# Glutaredoxin and a nanobody: reading an interface one edit at a time

Target, a bacterial glutaredoxin (possibly one domain of it): MSKKVYVYALSTCVHCKNTKKFLEEEGIEYDHVDVDQLTGDEREKVVNEIKEYNPKLSFPTLVVDGEKVIVGLQKDEIKEACGK
Starting binder, a nanobody: EVQLVESGGGLVQAGDSLRLSCTASGRTSSIYAVAWFRQAPGKEREFVSVIILIIDAIDYADSVRGRFSISADSAKNTVYLQMNSLKPEDTAVYYCAVREDAGYGDVRDENVYDHWGQGTQVTVSS

A model of the two together, with the target as the first chain:
């Protein structure tokens, strides 16, 4: 059973780039959004989504199966949540 | 290096409004977030409001939510703090601070900020 990982990111954030690289290296499927590349109402909606998961508004914020929130590149925590 | 100048402080009565300005100069192209903090005599410096410029994300301390609003004018390299319905407990030195890096630190934590202004005094009398 595969886990669904969603990454809230900024396109210019080094930690976000490293997190995407780590997920790819581990063979973990993920989707993402680069919030800084959104505009208007869409960006506002996504910012509000992030606040519900991570009120500190820090990046990256990972959400596994819409439930588990992981802030930053926490390699062991990510592997555990994804059954690696 | 970024340099910050606050202005707009003063003495007002309870219920009045003030607008603070924070104008940035120098290397302003790399500013990620601008925040306001305040420090009353004998108290620790506390978070007031923040704007994350690249994504237009805004947050406020609970004590000022609904009364204060933060905005930015990028053409003037200036961030404003509109303070309405002022109370004596809002009396403090107000500082603006700039964070250049998007790292994973909490934008409400004063320790993640790289540059600080000298502060502007706001005094609210009853």
């Amino acid at each position: 059973m595969s886990k669904k990982v969603y990454v809230y990111a900024l396109s210019t954030c080094v930690h976000c780039k490293n997190t995407k690289k780590f997920l790819e290296e581990e063979g973990i499927e993920y989707d993402h959004v680069d919030v800084d590349q959104l505009t208007g109402d869409e960006r506002e909606k996504v910012v509000n989504e992030i606040k519900e998961y991570n009120p500190k508004l820090s990046f990256p914020t990972l959400v596994v199966d819409g439930e588990k929130v992981i802030v930053g590149l926490q390699k062991d925590e990510i592997k555990e949540a994804c059954g690696k | 290096e970024v340099q910050l100048v606050e202005s707009g402080g003063g003495l007002v009565q309870a219920g009045d409004s003030l607008r603070l300005s924070c104008t940035a100069s120098g290397r302003t192209s790399s500013i990620y977030a601008v925040a306001w903090f305040r420090q009353a005599p004998g108290k620790e410096r506390e978070f007031v409001s923040v704007i994350i410029l690249i994504i237009d994300a805004i947050d406020y301390a609970d004590s000022v939510r609904g009364r204060f609003s933060i905005s930015a004018d990028s053409a003037k390299n200036t961030v404003y703090l509109q303070m309405n319905s002022l109370k004596p407990e809002d009396t403090a030195v107000y500082y603006c601070a700039v964070r250049e890096d998007a790292g994973y630190g909490d934008v409400r934590d004063e320790n993640v900020y790289d540059h600080w202004g000298q502060g502007t005094q706001v005094t609210v009398s009853s």

Glutaredoxins are small enzymes that use cysteine chemistry to reduce disulfide bonds. The structures here are computed, and so is each effect, which comes from comparing a prediction model's interface scores; nothing is measured.

Residues are numbered sequentially along each chain. The target's site mixes loops (Leu10, Thr12, Cys13 and Pro55 to Phe59) with helix residues (His15, Val35, Asp36, Arg43, Val47 and Lys51). It offers apolar patches, several positive charges and one acid, Asp36.

In the starting model, the binder's Tyr32 in CDR1 rests on Leu10. In CDR2, Ile52 meets Leu57, Ile54 and Ile55 cover the Asp36 and Arg43 region, Asp56 forms a salt bridge with Arg43, and the backbone of Ile58 hydrogen-bonds to Lys51. In CDR3, Tyr104 lies on His15 and Asp106 on Lys56. This design is the first parent; a variant replaces it only if it is predicted to bind better.

## D59L

Q: Asp59, in the binder's CDR2, only grazes the target's Pro55. If D59L were the only difference from the parent, would predicted binding remain the same?

A: Yes, it is expected to remain about the same, and the parent is kept. Leu59 now rests on Lys51 and Leu57, and the backbone of Ile55 gains a hydrogen bond to Arg43. Leucine plausibly suits apolar Leu57, but the extra contacts bring no predicted gain in this parent.

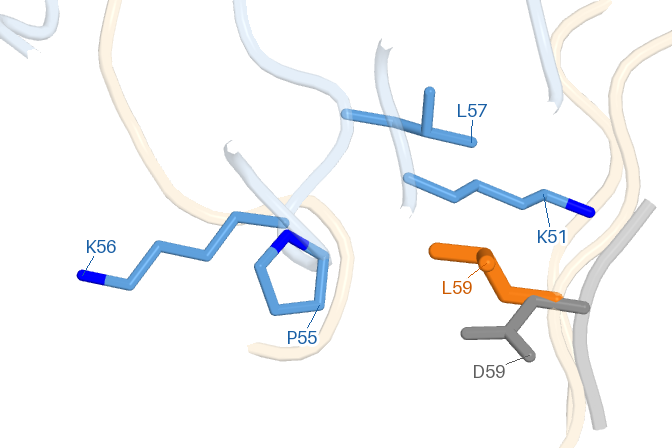
Close-up of D59L with target residues Lys51, Pro55, Lys56 and Leu57; the old side chain is gray, the new one orange and the target's residues blue. In every panel, a dashed line is a polar contact in that particular model; the text follows the consensus of the predictions, so the two can differ.

## D106Q

Q: Asp106, in CDR3, lies against the target's Lys56. Is the D106Q variant predicted to bind the target more strongly?

A: No, it appears to bind more weakly, so the parent stays. The model finds no binding arrangement it trusts, which leaves no new contacts to read. A likely reason is charge: glutamine is polar but neutral, so the negative partner for Lys56 is gone.

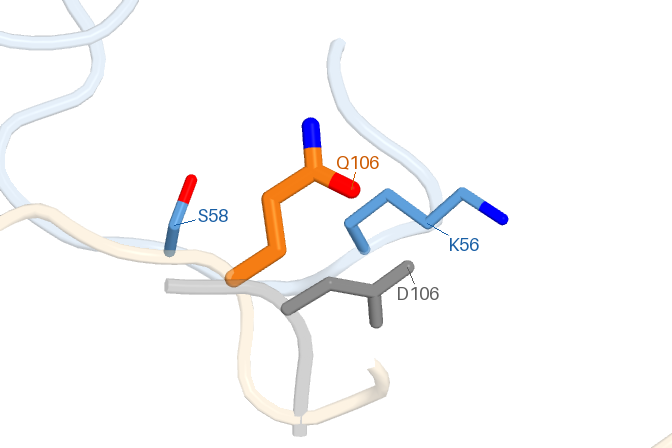
Close-up of D106Q with target residues Lys56 and Ser58.

## Y104W

Q: Tyr104, in CDR3, rests on the target's His15. True or false: with Y104W, the binder is no longer predicted to bind the target as well as the parent.

A: False; it is predicted to bind about as well, and the parent is unchanged. Trp104 keeps His15, reaches Val71 and Gly72, and makes a hydrogen bond to Ser58 through its own backbone. Both side chains are large and aromatic, which may be why the swap is tolerated. The contacts do not explain why the additions earn nothing.

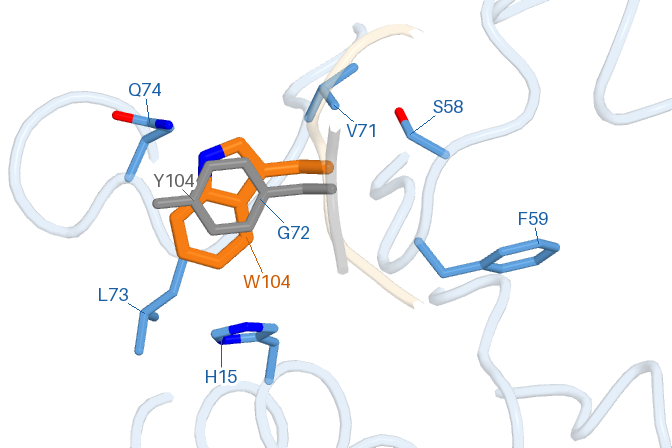
Close-up of Y104W with target residues His15, Ser58, Phe59, Val71, Gly72, Leu73 and Gln74.

## D106I

Q: Asp106 is still the CDR3 residue beside the target's Lys56. Can the D106I variant out-bind the parent in the predictions?

A: No, it falls short, and the parent remains. Again the model settles on no trustworthy pose. Isoleucine is apolar where glutamine is polar, yet both are predicted to weaken binding. What they share is the loss of aspartate's negative charge, which probably matters next to a lysine.

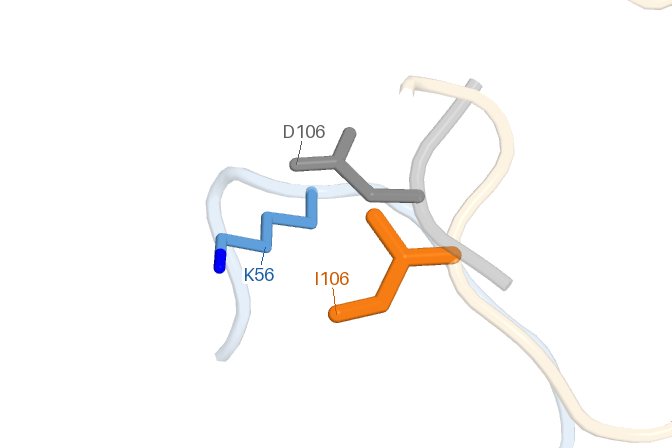
Close-up of D106I with target residue Lys56.

## R99L + A102I + G105S

Q: All three edits fall in CDR3. Arg99 has no steady contact with the target, Ala102 grazes Leu10, and Gly105 grazes Ser58. If R99L + A102I + G105S were the only differences from the parent, would predicted binding remain the same?

A: No, it is predicted to increase, and this variant becomes the new parent. Ile102 now rests on the target's Cys13, while Leu99 still has no steady contact and Ser105 still only grazes Ser58. The larger apolar side chain at 102 is a reasonable candidate for the gain, but the edits arrive together and none can be credited alone.

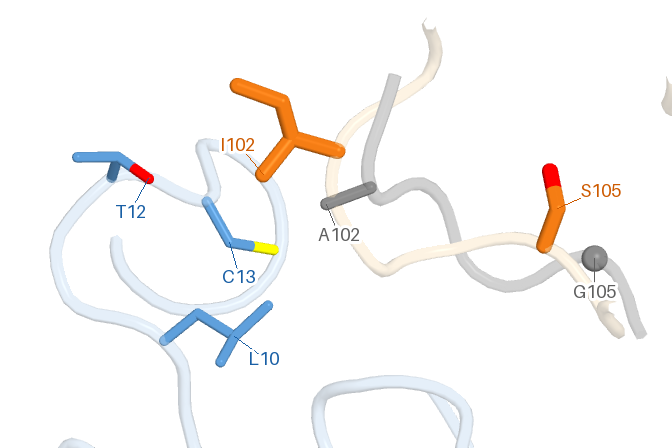
Close-up of A102I and G105S with target residues Leu10, Thr12 and Cys13.

## Y32T + I55L + Y104D

Q: Tyr32 in CDR1 covers the target's Leu10. Ile55 in CDR2 sits among Val35, Asp36, Arg43 and Phe59, and Tyr104 in CDR3 lies on His15. Is the Y32T + I55L + Y104D variant predicted to bind the target more strongly?

A: No, it appears to bind far more weakly, and the parent is kept. No reliable pose emerges. Two large aromatic side chains are replaced by small polar or charged ones, which probably strips away contact surface, but the three effects cannot be separated.

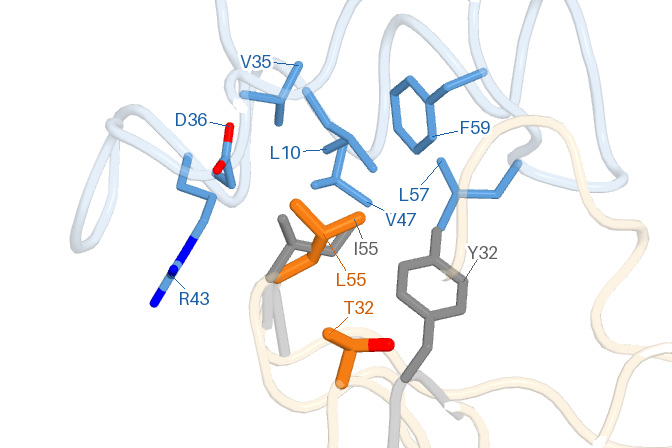
Close-up of I55L and Y32T with target residues Leu10, Val35, Asp36, Arg43, Val47, Leu57 and Phe59.

## I54L + D56G + V107Y

Q: In CDR2, Ile54 touches the target's Asp36 and hydrogen-bonds to Arg43 through its backbone, while Asp56 forms a salt bridge with Arg43. Val107, in CDR3, grazes Lys56. True or false: with I54L + D56G + V107Y, the binder is no longer predicted to bind the target as well as the parent.

A: True, it is predicted to bind far less well, so the parent stands. The model again offers no dependable pose. Glycine has no side chain to pair with Arg43, so losing that salt bridge may contribute, though this variant cannot show how much each edit costs.

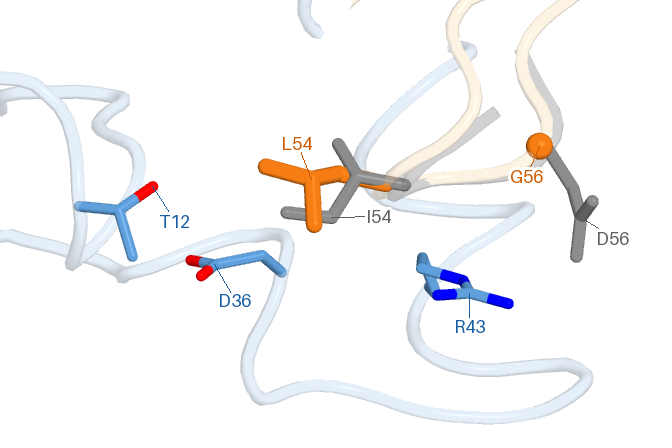
Close-up of I54L and D56G with target residues Thr12, Asp36 and Arg43.

## D106N

Q: Asp106 still lies against the target's Lys56. Asparagine is nearly the same size as aspartate but carries no charge. Can the D106N variant out-bind the parent in the predictions?

A: No, it falls far short, and the parent is retained. No credible pose is found. Because size hardly changes, this result strengthens the inference that the negative charge near Lys56 is what counts.

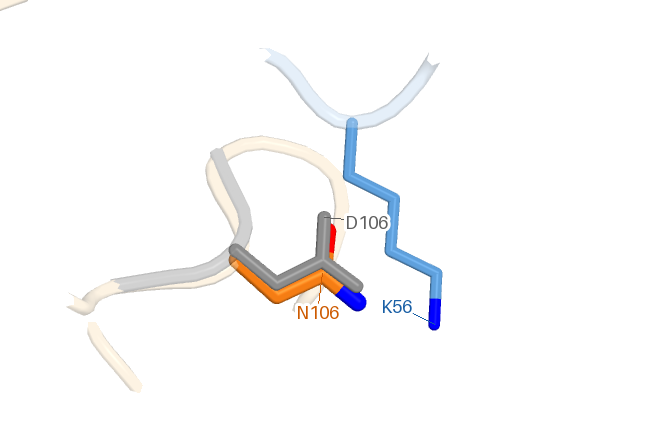
Close-up of D106N with target residue Lys56.

## I54L

Q: Ile54, in CDR2, touches the target's Asp36, and its backbone hydrogen-bonds to Arg43. If I54L were the only difference from the parent, would predicted binding remain the same?

A: No, it is predicted to increase, and the I54L variant is the new parent. Leu54 still touches Asp36, and Ile52 now shows its contact with Leu57, but the backbone hydrogen bond to Arg43 is absent from this pose. Leucine and isoleucine match in size and polarity, so the contacts give no clear reason for the gain. The result does suggest that I54L is not what sinks the earlier triple variant containing it; suspicion shifts to D56G, V107Y or the combination.

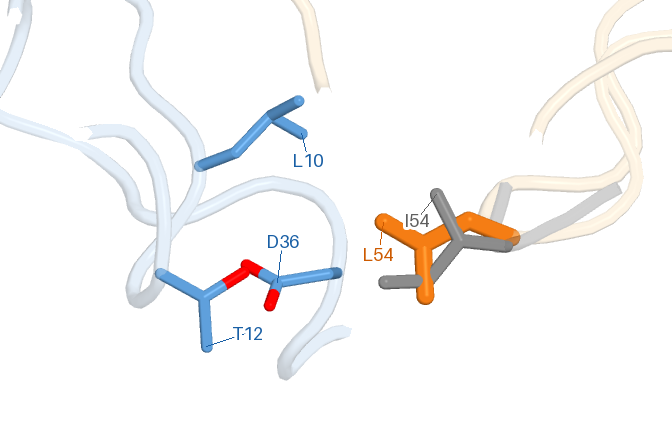
Close-up of I54L with target residues Leu10, Thr12 and Asp36.

## D59L on the new parent

Q: Asp59 now grazes both Lys51 and Pro55 of the target. Is the D59L variant predicted to bind the target more strongly than this parent?

A: Yes, it appears to bind more strongly, and it becomes the parent. Leu59 rests on Lys51 and Leu57, and the binder's Arg108 now lies against Lys56. An apolar side chain plausibly suits Leu57 better than an acid does. Since the same edit only ties in the starting design, its value seems to depend on the surrounding sequence.

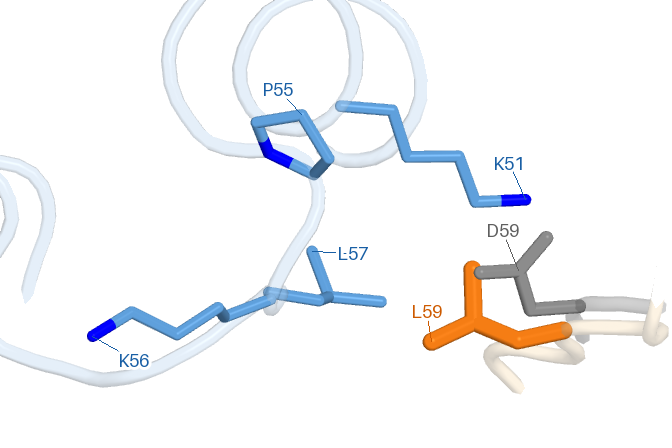
Close-up of D59L with target residues Lys51, Pro55, Lys56 and Leu57.

## Y32F + L54N + Y104M

Q: Tyr32 rests on the target's Leu10. Leu54 touches Leu10 and Asp36, with a backbone hydrogen bond to Arg43, and Tyr104 lies on His15. True or false: with Y32F + L54N + Y104M, the binder is no longer predicted to bind the target as well as the parent.

A: True, it is predicted to bind far less well, and the parent is kept. Phe32 still covers Leu10, and Met104 touches His15 and Gly72. Asn54 keeps only the backbone hydrogen bond. Polar asparagine is a poor match for Leu10, which may be part of the loss, but no single edit can be blamed.

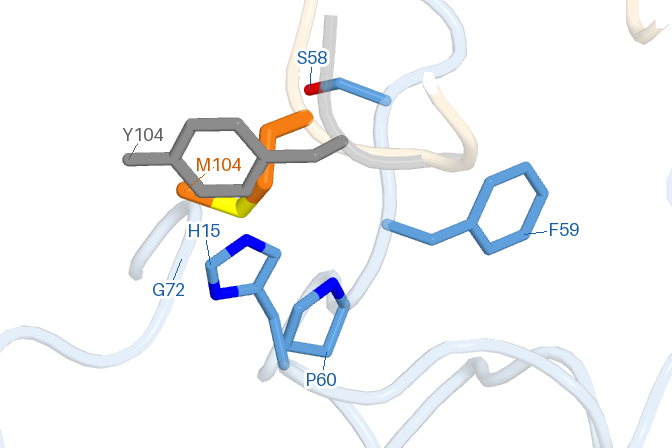
Close-up of Y104M with target residues His15, Ser58, Phe59, Pro60 and Gly72.

## L59M

Q: Leu59, in CDR2, rests on the target's Lys51 and Leu57. Can the L59M variant out-bind the parent in the predictions?

A: No, it roughly ties, and the parent stays in place. Met59 keeps Leu57 but gives up Lys51, and Arg108 loses its contact with Lys56. Methionine is also apolar and of similar size, which probably explains why the swap costs so little.

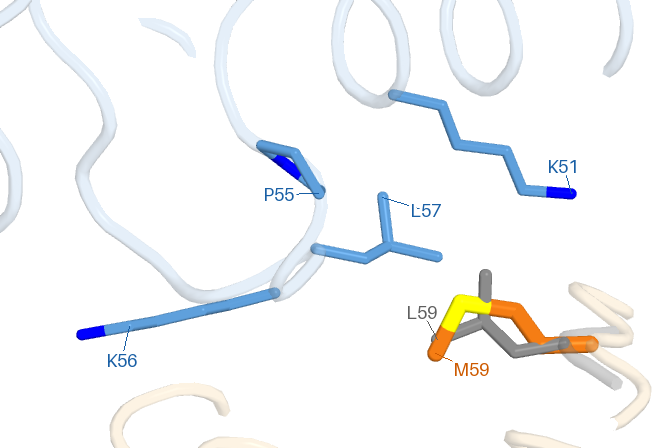
Close-up of L59M with target residues Lys51, Pro55, Lys56 and Leu57.

## I52Y

Q: Ile52, in CDR2, sits against the target's Leu57. If I52Y were the only difference from the parent, would predicted binding remain the same?

A: No, it is predicted to decrease by a large margin, and the parent is unchanged. The model cannot place this variant with confidence. Tyrosine is much bulkier than isoleucine, so it may simply not fit here.

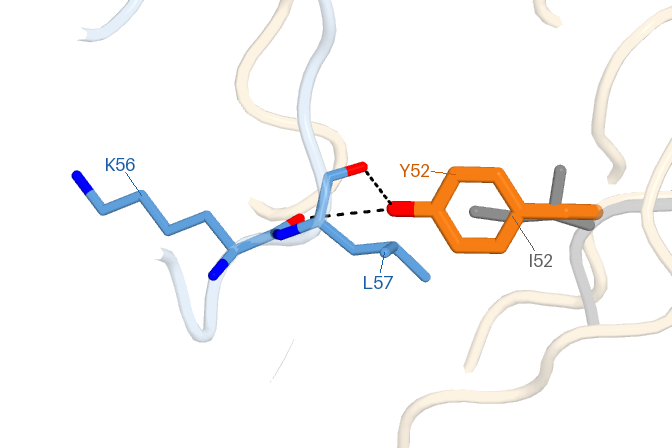
Close-up of I52Y with target residues Lys56 and Leu57.

## I102Y

Q: Ile102, in CDR3, rests on the target's Thr12 and Cys13. Is the I102Y variant predicted to bind the target more strongly?

A: No, it appears to bind far more weakly, and the parent remains. Tyr102 holds on to Cys13 but loses Thr12. The spot probably suits a compact apolar side chain better than a large aromatic one.

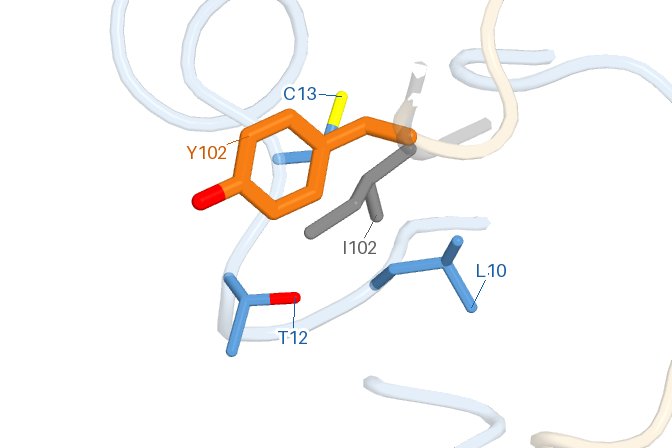
Close-up of I102Y with target residues Leu10, Thr12 and Cys13.

## G103Y + D106E + R108T

Q: These CDR3 edits touch three working positions. Gly103 shares a backbone-to-backbone hydrogen bond with the target's Phe59, while Asp106 and Arg108 both lie against Lys56. True or false: with G103Y + D106E + R108T, the binder is no longer predicted to bind the target as well as the parent.

A: True, it is predicted to bind far less well, so the parent holds. Glu106 keeps Lys56 and adds a salt bridge to it, and Leu59 also reaches Lys56. Against that, Tyr103 merely grazes His15 without the Phe59 hydrogen bond, Thr108 barely meets Lys56, and Leu54 leaves Leu10. The lost backbone bond may weigh heavily, but the edits are not separated.

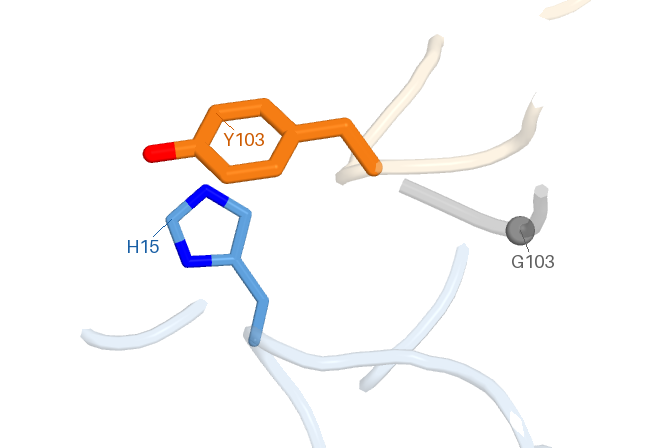
Close-up of G103Y with target residue His15, the old binder laid onto the new pose.

## I102L + G103L + R108Y

Q: Ile102 rests on the target's Thr12 and Cys13, Gly103 shares its backbone hydrogen bond with Phe59, and Arg108 lies on Lys56. Can the I102L + G103L + R108Y variant out-bind the parent in the predictions?

A: No, it falls far short, and the parent is kept. Tyr108 stays on Lys56 and its side chain hydrogen-bonds to the backbone of Pro55; Leu103 finds Val14. Yet Leu102 only grazes Leu10 and Cys13, and the Phe59 bond is gone. So are Tyr32's contact with Leu10, Ile52's with Leu57 and Ile55's backbone bond to Arg43. The broad loss of contacts fits the drop, without showing which edit causes it.

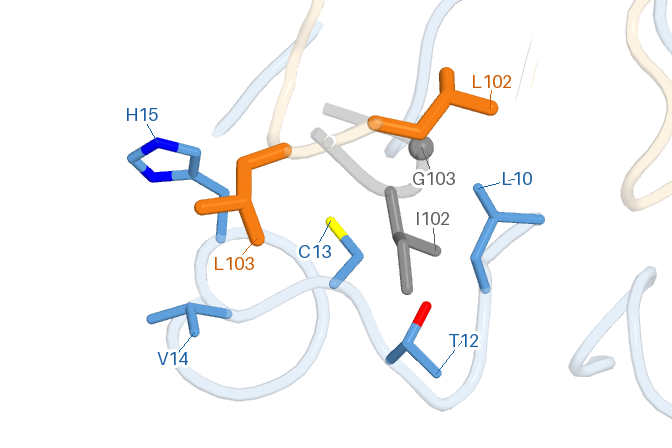
Close-up of G103L and I102L with target residues Leu10, Thr12, Cys13, Val14 and His15, the old binder laid onto the new pose.

## D56E + I58Q + G103Q

Q: In CDR2, Asp56 forms a salt bridge with the target's Arg43, and the backbone of Ile58 hydrogen-bonds to Lys51. In CDR3, Gly103 bonds to the backbone of Phe59. If D56E + I58Q + G103Q were the only differences from the parent, would predicted binding remain the same?

A: No, it is predicted to decrease sharply, and the parent stays. Glu56 keeps the salt bridge, Gln58 keeps the backbone bond, and Tyr104 adds Gly72. Gln103, however, has no steady contact. The missing Phe59 bond is the clearest loss, though the other two edits may also cost something.

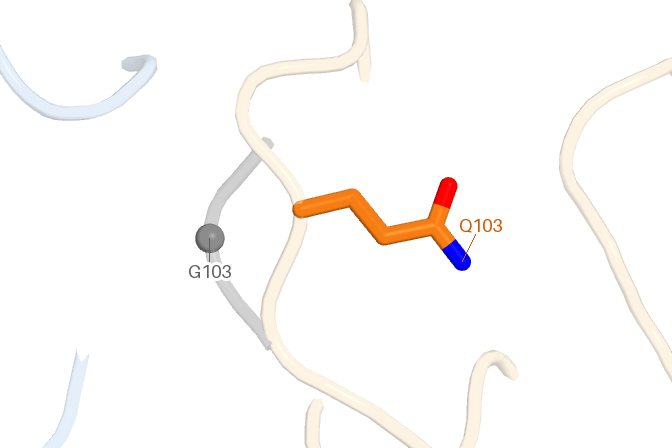
Close-up of G103Q, the old binder laid onto the new pose, with no target residue close enough to be drawn.

## V107Q

Q: Val107, in CDR3, only grazes the target's Lys56. Is the V107Q variant predicted to bind the target more strongly?

A: No, it appears to bind far more weakly, and the parent is still unbeaten. Gln107's side chain gains a hydrogen bond to the backbone of Leu57, while Leu54 loses Leu10. One lost contact hardly accounts for so large a drop, so the contacts leave this result mostly unexplained.

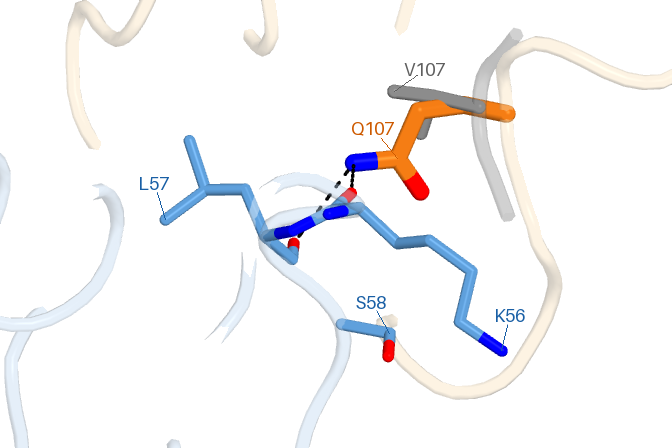
Close-up of V107Q with target residues Lys56, Leu57 and Ser58.

## The design that remains

The best design is the D59L variant built on the second parent. It carries R99L, A102I, G105S, I54L and D59L, and is predicted to bind far better than the starting binder.

Final binder: EVQLVESGGGLVQAGDSLRLSCTASGRTSSIYAVAWFRQAPGKEREFVSVIILLIDAILYADSVRGRFSISADSAKNTVYLQMNSLKPEDTAVYYCAVLEDIGYSDVRDENVYDHWGQGTQVTVSS

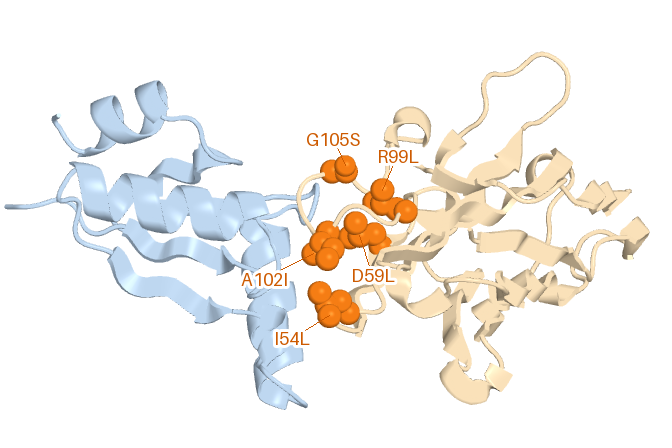
The whole final complex, with the target in pale blue, the binder in pale orange, and the side chains that differ from the start as orange spheres.

## What this target wants from a binder

The predictions favor a compact, apolar CDR2. Isoleucine at 52 suits Leu57, and tyrosine there is strongly disfavored. Leucine at 54 beats isoleucine. At 59, leucine and methionine come out level, and leucine's advantage over aspartate appears only in the later parent. Ile55 spans Val35, Asp36, Arg43 and Phe59; its one replacement comes in a losing group, so its own worth is untested.

Charge matters beside the target's basic residues. At 106, three neutral replacements all lose, so aspartate facing Lys56 is the best-supported choice; glutamate is tried only within a losing group. Asp56 pairs with Arg43, but its replacements are also never tested alone.

In CDR3, the predictions favor isoleucine over tyrosine at 102, near Thr12 and Cys13. Glycine at 103 looks worth keeping: every replacement loses the backbone bond to Phe59 and ranks far worse, though always with other edits. A large aromatic at 104 suits His15, with tyrosine and tryptophan level. Valine at 107 is better left alone, for reasons the contacts do not show.

Tyr32 on Leu10 and Arg108 on Lys56 look useful, but are changed only in groups. The main things to avoid are bulk at 52 and 102 and a neutral side chain at 106. New contacts alone are a poor guide, since several losing variants gain some.